# Designing a nanobody against a Paracoccus recombinase family protein

This site mixes acidic side chains with hydrophobic ones across helices, a strand and loops. The chemical problem is to cover the nonpolar surface without leaving nearby carboxylates buried and unpaired. The target is a recombinase family protein from Paracoccus, possibly a single domain of it, and the binder is a nanobody. All structures and changes in binding described here are computed, and none is measured.

Target sequence: MIMRKKRMKLRVAIYAHTSKKRDNIHEQIYNCRIFAIEQGWQTFDIFLDENLLDIRTDRPDLSLLKLEAAAGYFDIVLCDHSDRITPNIWEIRDFLVNLHNCGVRSWSVKEGSLHGMRVWLQETLPDLDNPADG

Starting nanobody: QVQLVESGGGLVQPGGSLRLSCAASGIIFRKYGVGWYRQAPGKQRELVARSRKDGRALYADSVKGRFTISRDNDKSTVYLQMNSLKPEDTAVYYCNIKGWDLEYGYRVNSWGQGTQVTVSS

Backbone model:
């Protein structure tokens, strides 16, 4: 019997995102919650951004998720598909690398672990100096 | 159902202080995370500070050491004490309450209307 108190369940942050293409936020959340149960993961929180208003493209919950990941609040980020985070290949590379550096694993219901994607993108799209991007 | 009433914004000189308040109703306040975001002209909304229900607080790097978030669960109110204000702190500040509500089986994510903070000589 293990003598010290150790948390056995991994804590998962679920991320969901909708756009004008009739994305179903409830389906994304449902899929992620079922997936987390199947893996034996504990849902820590649900982060979601809805861009149903044409004039808003910001992602306040994604921004919070990144800060909480850096603070060690959870172990896994789970989305329905990686394009819910971003379809931009440079942005998804940066996201996956940054979460990995925080000790946070990234997963997708449709794609499984995003570990392979992170490794491939790091090798394919190296982190070049980009002063214009600031 | 959830209502957030913000106050405390205004015009202040650099180096000055302001205290923002956000009173919540229609929700069991202590069960949720609360926080402040801001949006400057031409920029995306950014997190300023967040207090989780367990008391853990996070701050954006740009405000660490100058801003303090606090909450009073008895008054269902979250505060942002802003000290040593700089012109780059000029923005509309938004109160946010979020978390998921196990009783109703869905996520709570409510925003205030925003309060203007202007730091100018």
């Amino acid at each position: 019997m293990i003598m010290r108190k150790k948390r056995m369940k991994l804590r998962v942050a679920i991320y969901a995102h909708t756009s004008k293409k009739r994305d179903n936020i409830h389906e994304q959340i449902y899929n992620c919650r079922i997936f987390a149960i199947e893996q034996g993961w504990q849902t820590f929180d649900i982060f979601l951004d809805e861009n149903l208003l044409d004039i808003r493209t910001d992602r306040p919950d994604l921004s919070l998720l990144k800060l909480e990941a850096a603070a060690g609040y959870f172990d896994i980020v789970l989305c329905d598909h990686s394009d819910r985070i971003t379809p931009n290949i440079w942005e998804i590379r940066d996201f996956l690398v940054n979460l990995h550096n925080c000790g946070v694993r990234s997963w997708s219901v449709k794609e499984g672990s995003l570990h392979g994607m992170r490794v491939w993108l790091q090798e394919t799209l190296p982190d070049l100096d980009n002063p214009a991007d600031g | 159902q959830v209502q957030l009433v913000e106050s405390g914004g205004g015009l202040v000189q650099p180096g000055g202080s302001l205290r923002l308040s956000c009173a919540a109703s229609g929700i069991i306040f202590r069960k949720y995370g609360v926080g402040w975001y801001r949006q400057a002209p031409g920029k995306q909304r950014e997190l300023v500070a967040r207090s989780r229900k367990d008391g853990r607080a996070l701050y954006a790097d740009s405000v660490k050491g100058r801003f303090t978030i606090s909450r009073d669960n008895d008054k269902s109110t979250v505060y942002l004490q802003m000290n040593s204000l700089k012109p780059e702190d000029t923005a509309v500040y938004y109160c946010n309450i979020k978390g998921w509500d196990l009783e109703y089986g869905y996520r709570v994510n409510s925003w205030g209307q925003g309060t203007q903070v202007t730091v100018s000589s």

Numbering is sequential along each chain and follows no antibody scheme. Every change is made in the nanobody, and each candidate is compared with the baseline, the best design up to that point.

## 1. R52→L and L58→Q

In CDR2, R52 forms salt bridges with target D45 and E68 and rests against target F44 and Y73. Nearby, L58 lies on target L67, E68, A71 and Y73.

The candidate is a much poorer predicted binder, with no reliable placement on the target. Removing a charge partner while making a nonpolar contact polar could explain this, but the effects cannot be separated. The starting design remains the baseline.

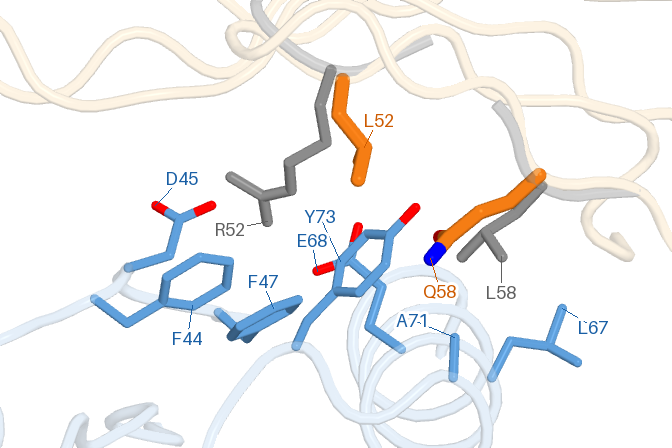
R52→L and L58→Q laid onto the earlier pose near target D45, E68 and Y73, with old side chains gray, new ones orange and target residues blue. These views use one predicted model apiece and draw its polar contacts as dashes; the text counts only contacts that most of the models share.

## 2. K98→F and R107→W

Both original CDR3 residues pair with target D61, and R107 also touches target L48.

The modelled interaction gets far weaker, and the changes are dropped. No trustworthy pose emerges. Aromatic rings cannot replace the positive charges, so D61 is probably left without compensation.

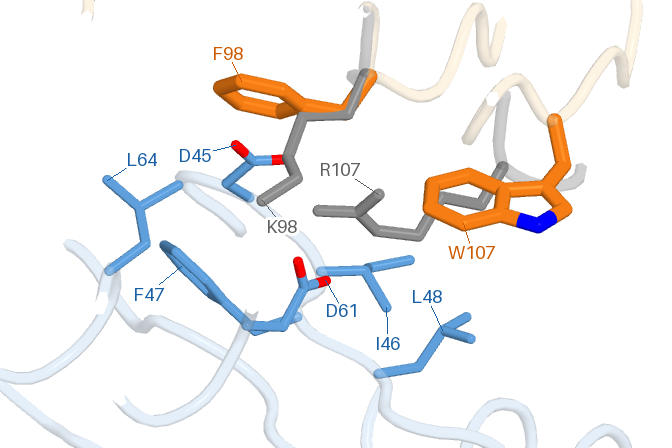
K98→F and R107→W laid onto the earlier pose near target D45, L48 and D61.

## 3. K98→R and L102→I

In CDR3, K98 has its salt bridge to target D61, while L102 has no lasting contact.

This is a better predicted binder, and it becomes the baseline. R98 bridges target D45 and D61, hydrogen-bonds to the backbone of target I46 and lies against target L64. I102 only grazes target R33. Arginine's broad guanidinium group can serve several partners at once and is the likelier source of the gain, though it is not tested alone.

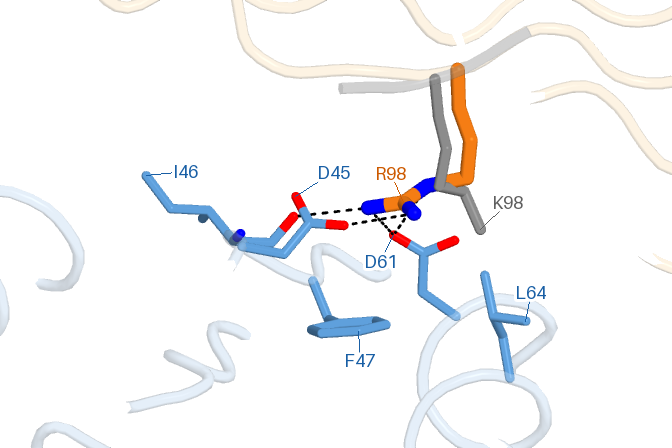
K98→R beside target D45, I46, D61 and L64.

## 4. A57→V and L58→Y

In CDR2, A57 brushes target Y73, and L58 covers target L67, E68, A71 and Y73.

Predicted binding falls sharply, so the baseline stands. V57 adds nothing, and Y58 retains only target L67. Nanobody R56 comes close to the like-charged target R11, and framework Q44 loses target D58. The tyrosine ring may fit poorly where leucine sat.

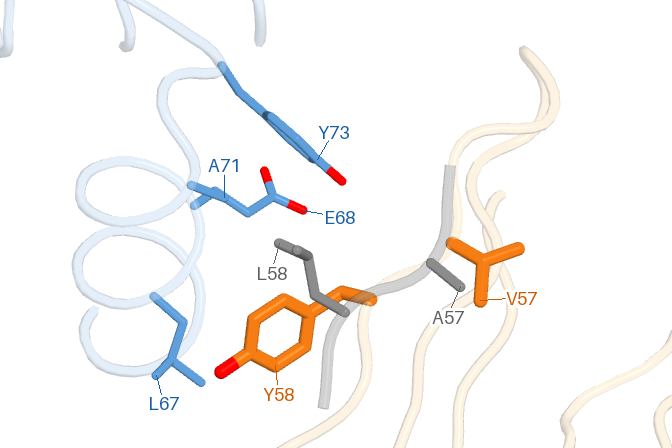
A57→V and L58→Y near target L67, E68, A71 and Y73.

## 5. R52→I and R56→Y

R52 pairs with target D45 and E68 and touches target F44 and Y73. Its CDR2 neighbour R56 also rests on Y73.

The result is a far poorer predicted binder and is set aside. The new side chains preserve the aromatic contacts, but isoleucine cannot form salt bridges. Framework Y37 and Q44 also lose target P60 and D58, respectively. Nonpolar contact alone seems insufficient at position 52.

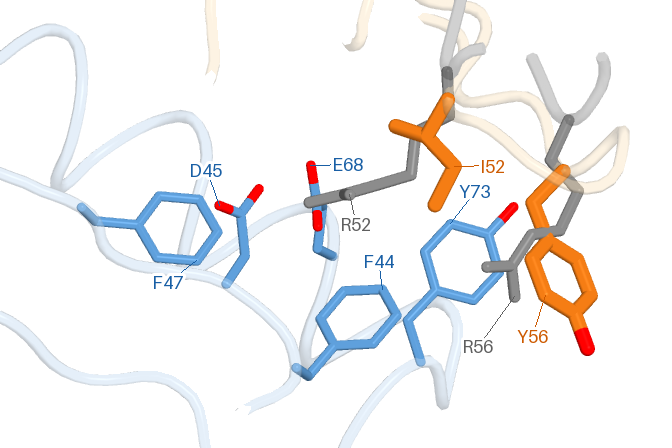
R52→I and R56→Y near target F44, D45, E68 and Y73.

## 6. R52→K, L58→A and W100→S

R52 reaches target D45, E68, F44 and Y73, and L58 spans the patch from target L67 to Y73. In CDR3, W100 leans on target I46.

Again the modelled interaction is much weaker, and nothing is kept. K52 holds E68 and Y73 but loses D45 and F44, while A58 reaches only L67. S100 hydrogen-bonds to D45 and the I46 backbone, which apparently does not repay the combined loss of side-chain surface.

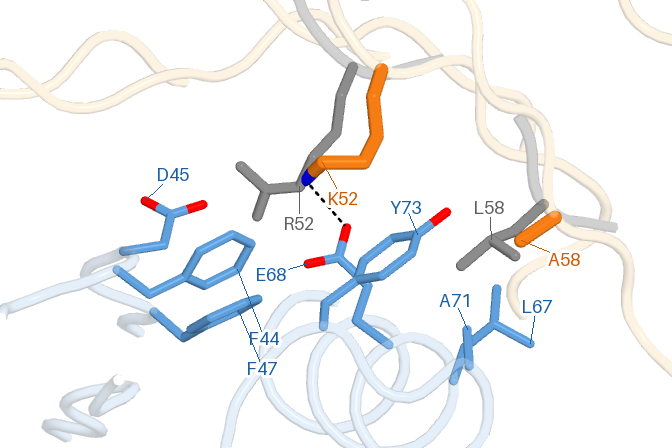
R52→K and L58→A near target F44, D45, L67, E68 and Y73.

## 7. R50→K, R52→I and L58→G

All are in CDR2. R50 touches target L64, R52 pairs with target D45 and E68, and L58 covers the patch around target A71.

This candidate is a much poorer predicted binder and is discarded. Its position on the target is uncertain. Losing the charge at 52 and the whole side chain at 58 plausibly strips this loop of its hold.

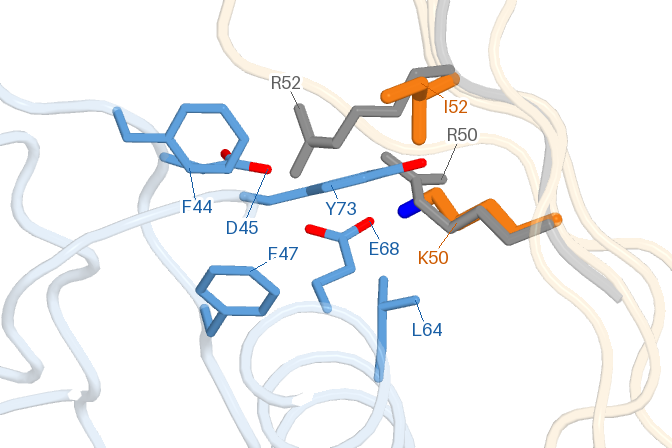
R50→K and R52→I laid onto the earlier pose near target D45, L64, E68 and Y73.

## 8. R50→K, R56→K and R98→K

R50 rests on target L64 and R56 on target Y73. R98 links target D45, D61 and the I46 backbone.

Although net charge is unchanged, the modelled interaction weakens greatly, and the arginines stay. There is no dependable pose to inspect. Arginine's flat shape and wider hydrogen-bonding reach may matter, but no single position can be blamed.

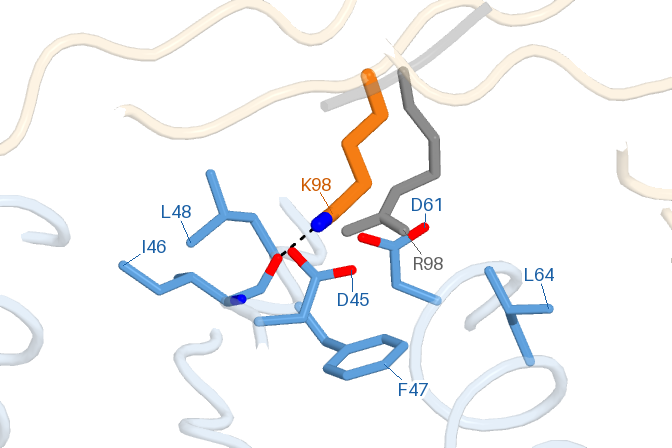
R98→K near target D45, I46, D61 and L64.

## 9. L58→R and R107→W

L58 contacts target L67, E68, A71 and Y73. R107 touches target L48 and pairs with target D61.

The candidate is a poorer predicted binder, leaving the baseline in place. R58 keeps its contacts except E68, with which it forms no salt bridge. W107 keeps L48 but gives up D61. Neither larger side chain appears to gain anything that offsets those losses.

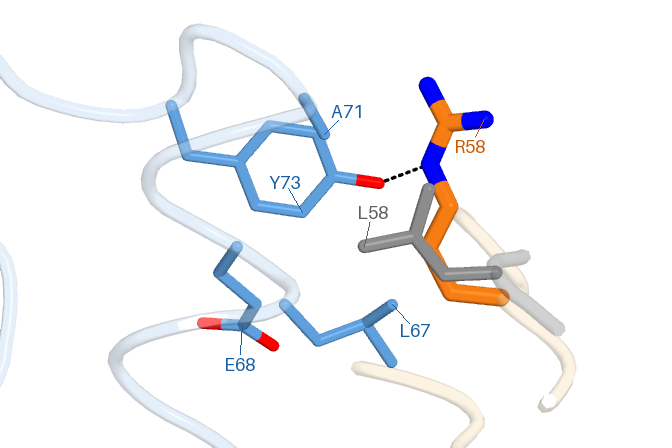
L58→R beside target L67, E68, A71 and Y73.

## 10. Y32→F, R50→W and W100→Y

Y32, in CDR1, has no persistent target contact. R50 touches target L64, and W100 touches target I46.

The modelled interaction gets stronger, and all the changes enter the baseline. F32 stays out of contact and W50 sits on L64. Y100 hydrogen-bonds to target H26 and lies against target I29, I46 and L48.

The pose shifts: R56 gains target F44, R98 gains target P60 and I102 gains target I46, while framework Y37 and Q44 lose their contacts. Better nonpolar coverage may explain the gain, but credit belongs to the set.

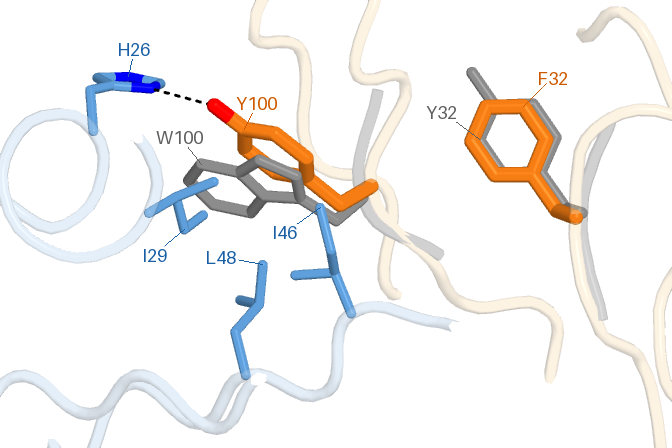
W100→Y and Y32→F, with the old binder laid onto the new pose, and target H26, I29, I46 and L48.

## 11. Y100→W and R107→E

Y100 contacts target H26, I29, I46 and L48. In the current pose, R107 touches L48 and pairs with target E50.

Predicted binding is about the same, so the baseline is retained. W100 loses H26, and E107 keeps only L48. The pose moves, restoring the Y37 and Q44 contacts while R52 loses target F44 and D45. These shifts may cancel, and the tolerated charge reversal suggests that the E50 salt bridge is dispensable.

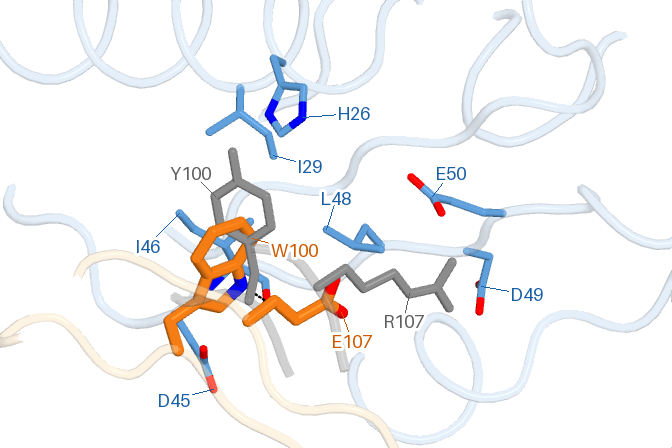
Y100→W and R107→E near target H26, I46, L48 and E50.

## 12. I102→Q and N109→Y

In CDR3, I102 lies on target R33 and I46, while N109 just reaches target D54.

The modelled interaction is essentially unchanged, and neither change is kept. Q102 skims target T43, and Y109 skims target L48, D49, P60 and D61. As the pose shifts, framework Y37 and R45 gain target P60 and D58, respectively, while R52 loses target F44 and D45. This looks like an even trade.

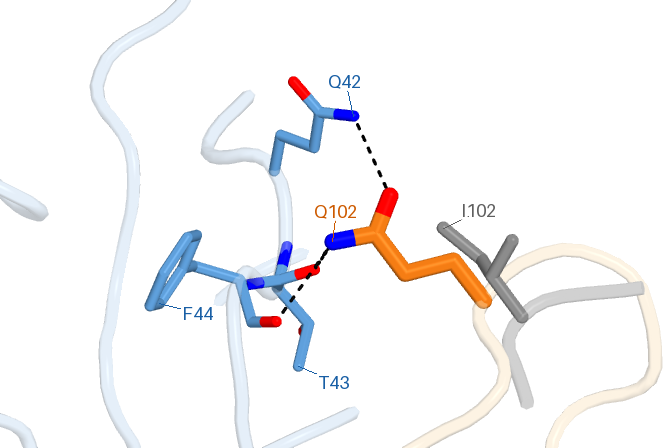
I102→Q, with the old binder laid onto the new pose, near target Q42, T43 and F44.

## 13. G105→R and R107→K

G105, in CDR3, is marginally in contact with target H26. R107 touches target L48 and pairs with target E50.

The candidate is neither a better nor a poorer predicted binder, and the baseline holds. R105 settles against H26, K107 reproduces arginine's contacts, and R56 loses target F44. The added contact with H26 seems to contribute little overall.

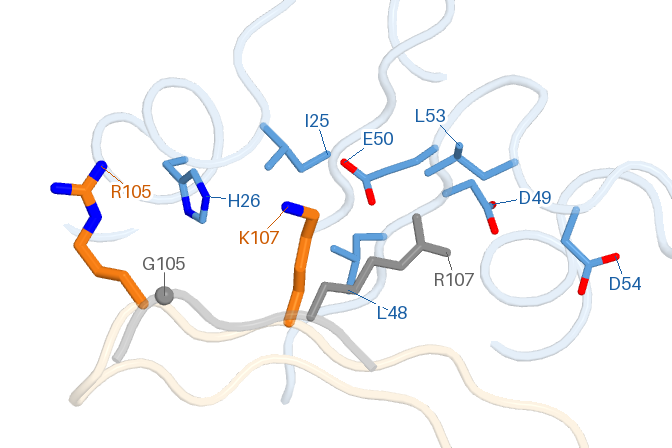
G105→R and R107→K near target H26, L48 and E50.

## 14. L58→A, I102→V and R107→A

L58 now rests on target E68 and Y73, I102 on target R33 and I46, and R107 on target L48 and E50.

The modelled interaction gets weaker, so these changes are dropped. A58 only brushes target L67, V102 keeps R33 but loses I46, and A107 scarcely reaches its former partners. Every side chain is shorter, which probably leaves nonpolar surface uncovered.

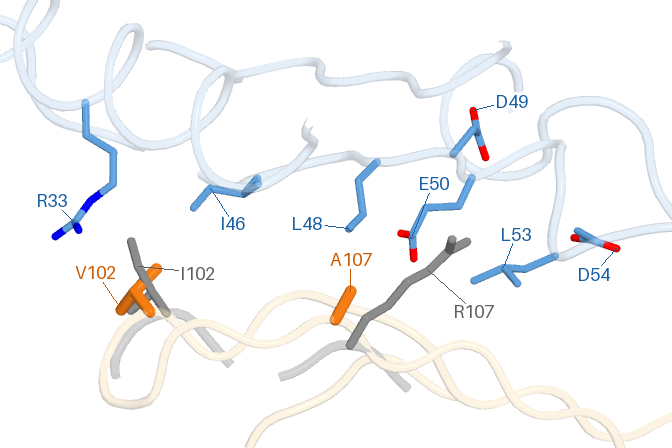
I102→V and R107→A near target R33, I46, L48 and E50.

## 15. L58→E and R107→S

L58 lies against target E68 and Y73, while R107 contacts target L48 and forms a salt bridge with target E50.

This is a poorer predicted binder and is not carried forward. E58 touches target L64, E68 and Y73, but brings its negative charge close to that of E68. S107 hydrogen-bonds to E50 and loses L48. R52 also loses target D45, and R56 loses target F44. Repulsion and reduced packing are both plausible causes.

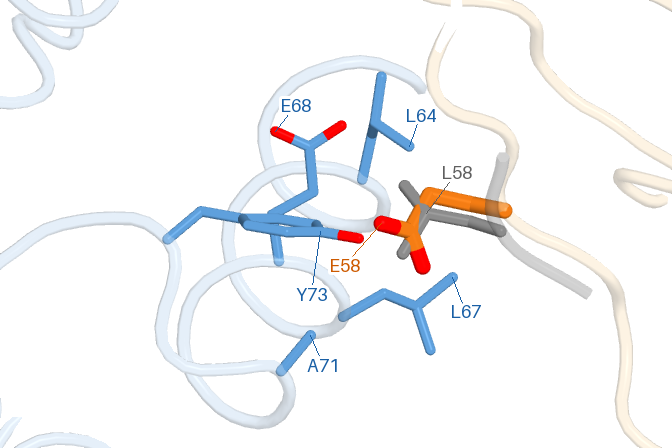
L58→E beside target L64, E68 and Y73.

## 16. Y100→L and R107→I

Y100 hydrogen-bonds to target H26 and covers target I29, I46 and L48. R107 touches L48 and pairs with target E50.

The candidate is a better predicted binder and becomes the baseline. L100 rests on I46 and makes a backbone hydrogen bond to target D45, while I107 covers I46 and L48. The pose shifts, returning Y37 to target P60 and Q44 to target D58, as R52 gives up target F44 and D45.

Aliphatic side chains may suit this hydrophobic strand. Similar framework contacts return in candidates 11 and 12 without a net gain, so they are unlikely to be the whole explanation.

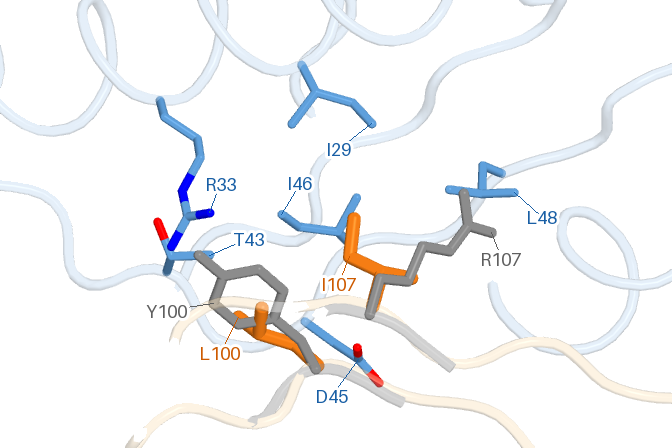
Y100→L and R107→I, with the old binder laid onto the new pose, near target D45, I46 and L48.

## The resulting design and what the target wants

Candidate 16 is the best overall, a far better predicted binder than the start, with a confidently modelled interface. It carries Y32→F, R50→W, K98→R, W100→L, L102→I and R107→I.

Final nanobody: QVQLVESGGGLVQPGGSLRLSCAASGIIFRKFGVGWYRQAPGKQRELVAWSRKDGRALYADSVKGRFTISRDNDKSTVYLQMNSLKPEDTAVYYCNIRGLDIEYGYIVNSWGQGTQVTVSS

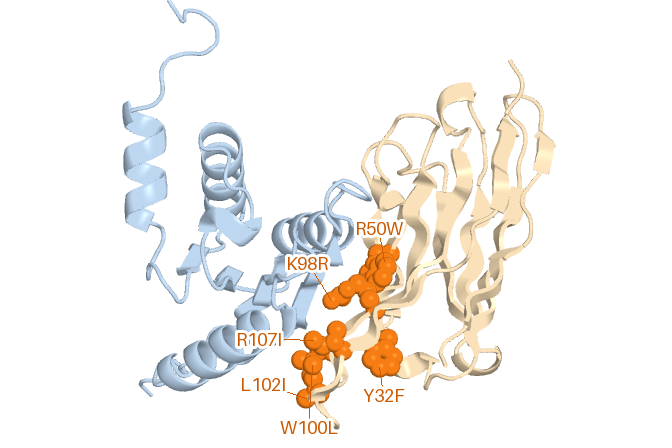
The final complex, with the target pale blue, the nanobody pale orange and side chains that differ from the start as orange spheres.

The predictions favor positive charge placed at specific acids. Nanobody R98 joins target D45, D61 and the I46 backbone, while R52 pairs with target E68 and rests on target Y73. Every candidate replacing either arginine is a much poorer predicted binder, even with lysine, although other changes always accompany the swap.

Around these charges, the predictions favor fitted hydrophobic side chains: W50 on target L64, L58 on the patch formed by target L67, A71 and Y73, and L100 and I107 over target I46 and L48. Position 107 does not appear to need a charge. The framework contributes too, with Y37 and W111 on target P60, Q44 and R45 at target D58, and L47 on target S63, L64 and L67.

The predictions argue against leaving target D61 unpaired, placing an acid beside target E68, or trimming several packing side chains together. No candidate that replaces nanobody L58 matches its baseline. Because changes always come in groups, these preferences remain inferences about the individual positions.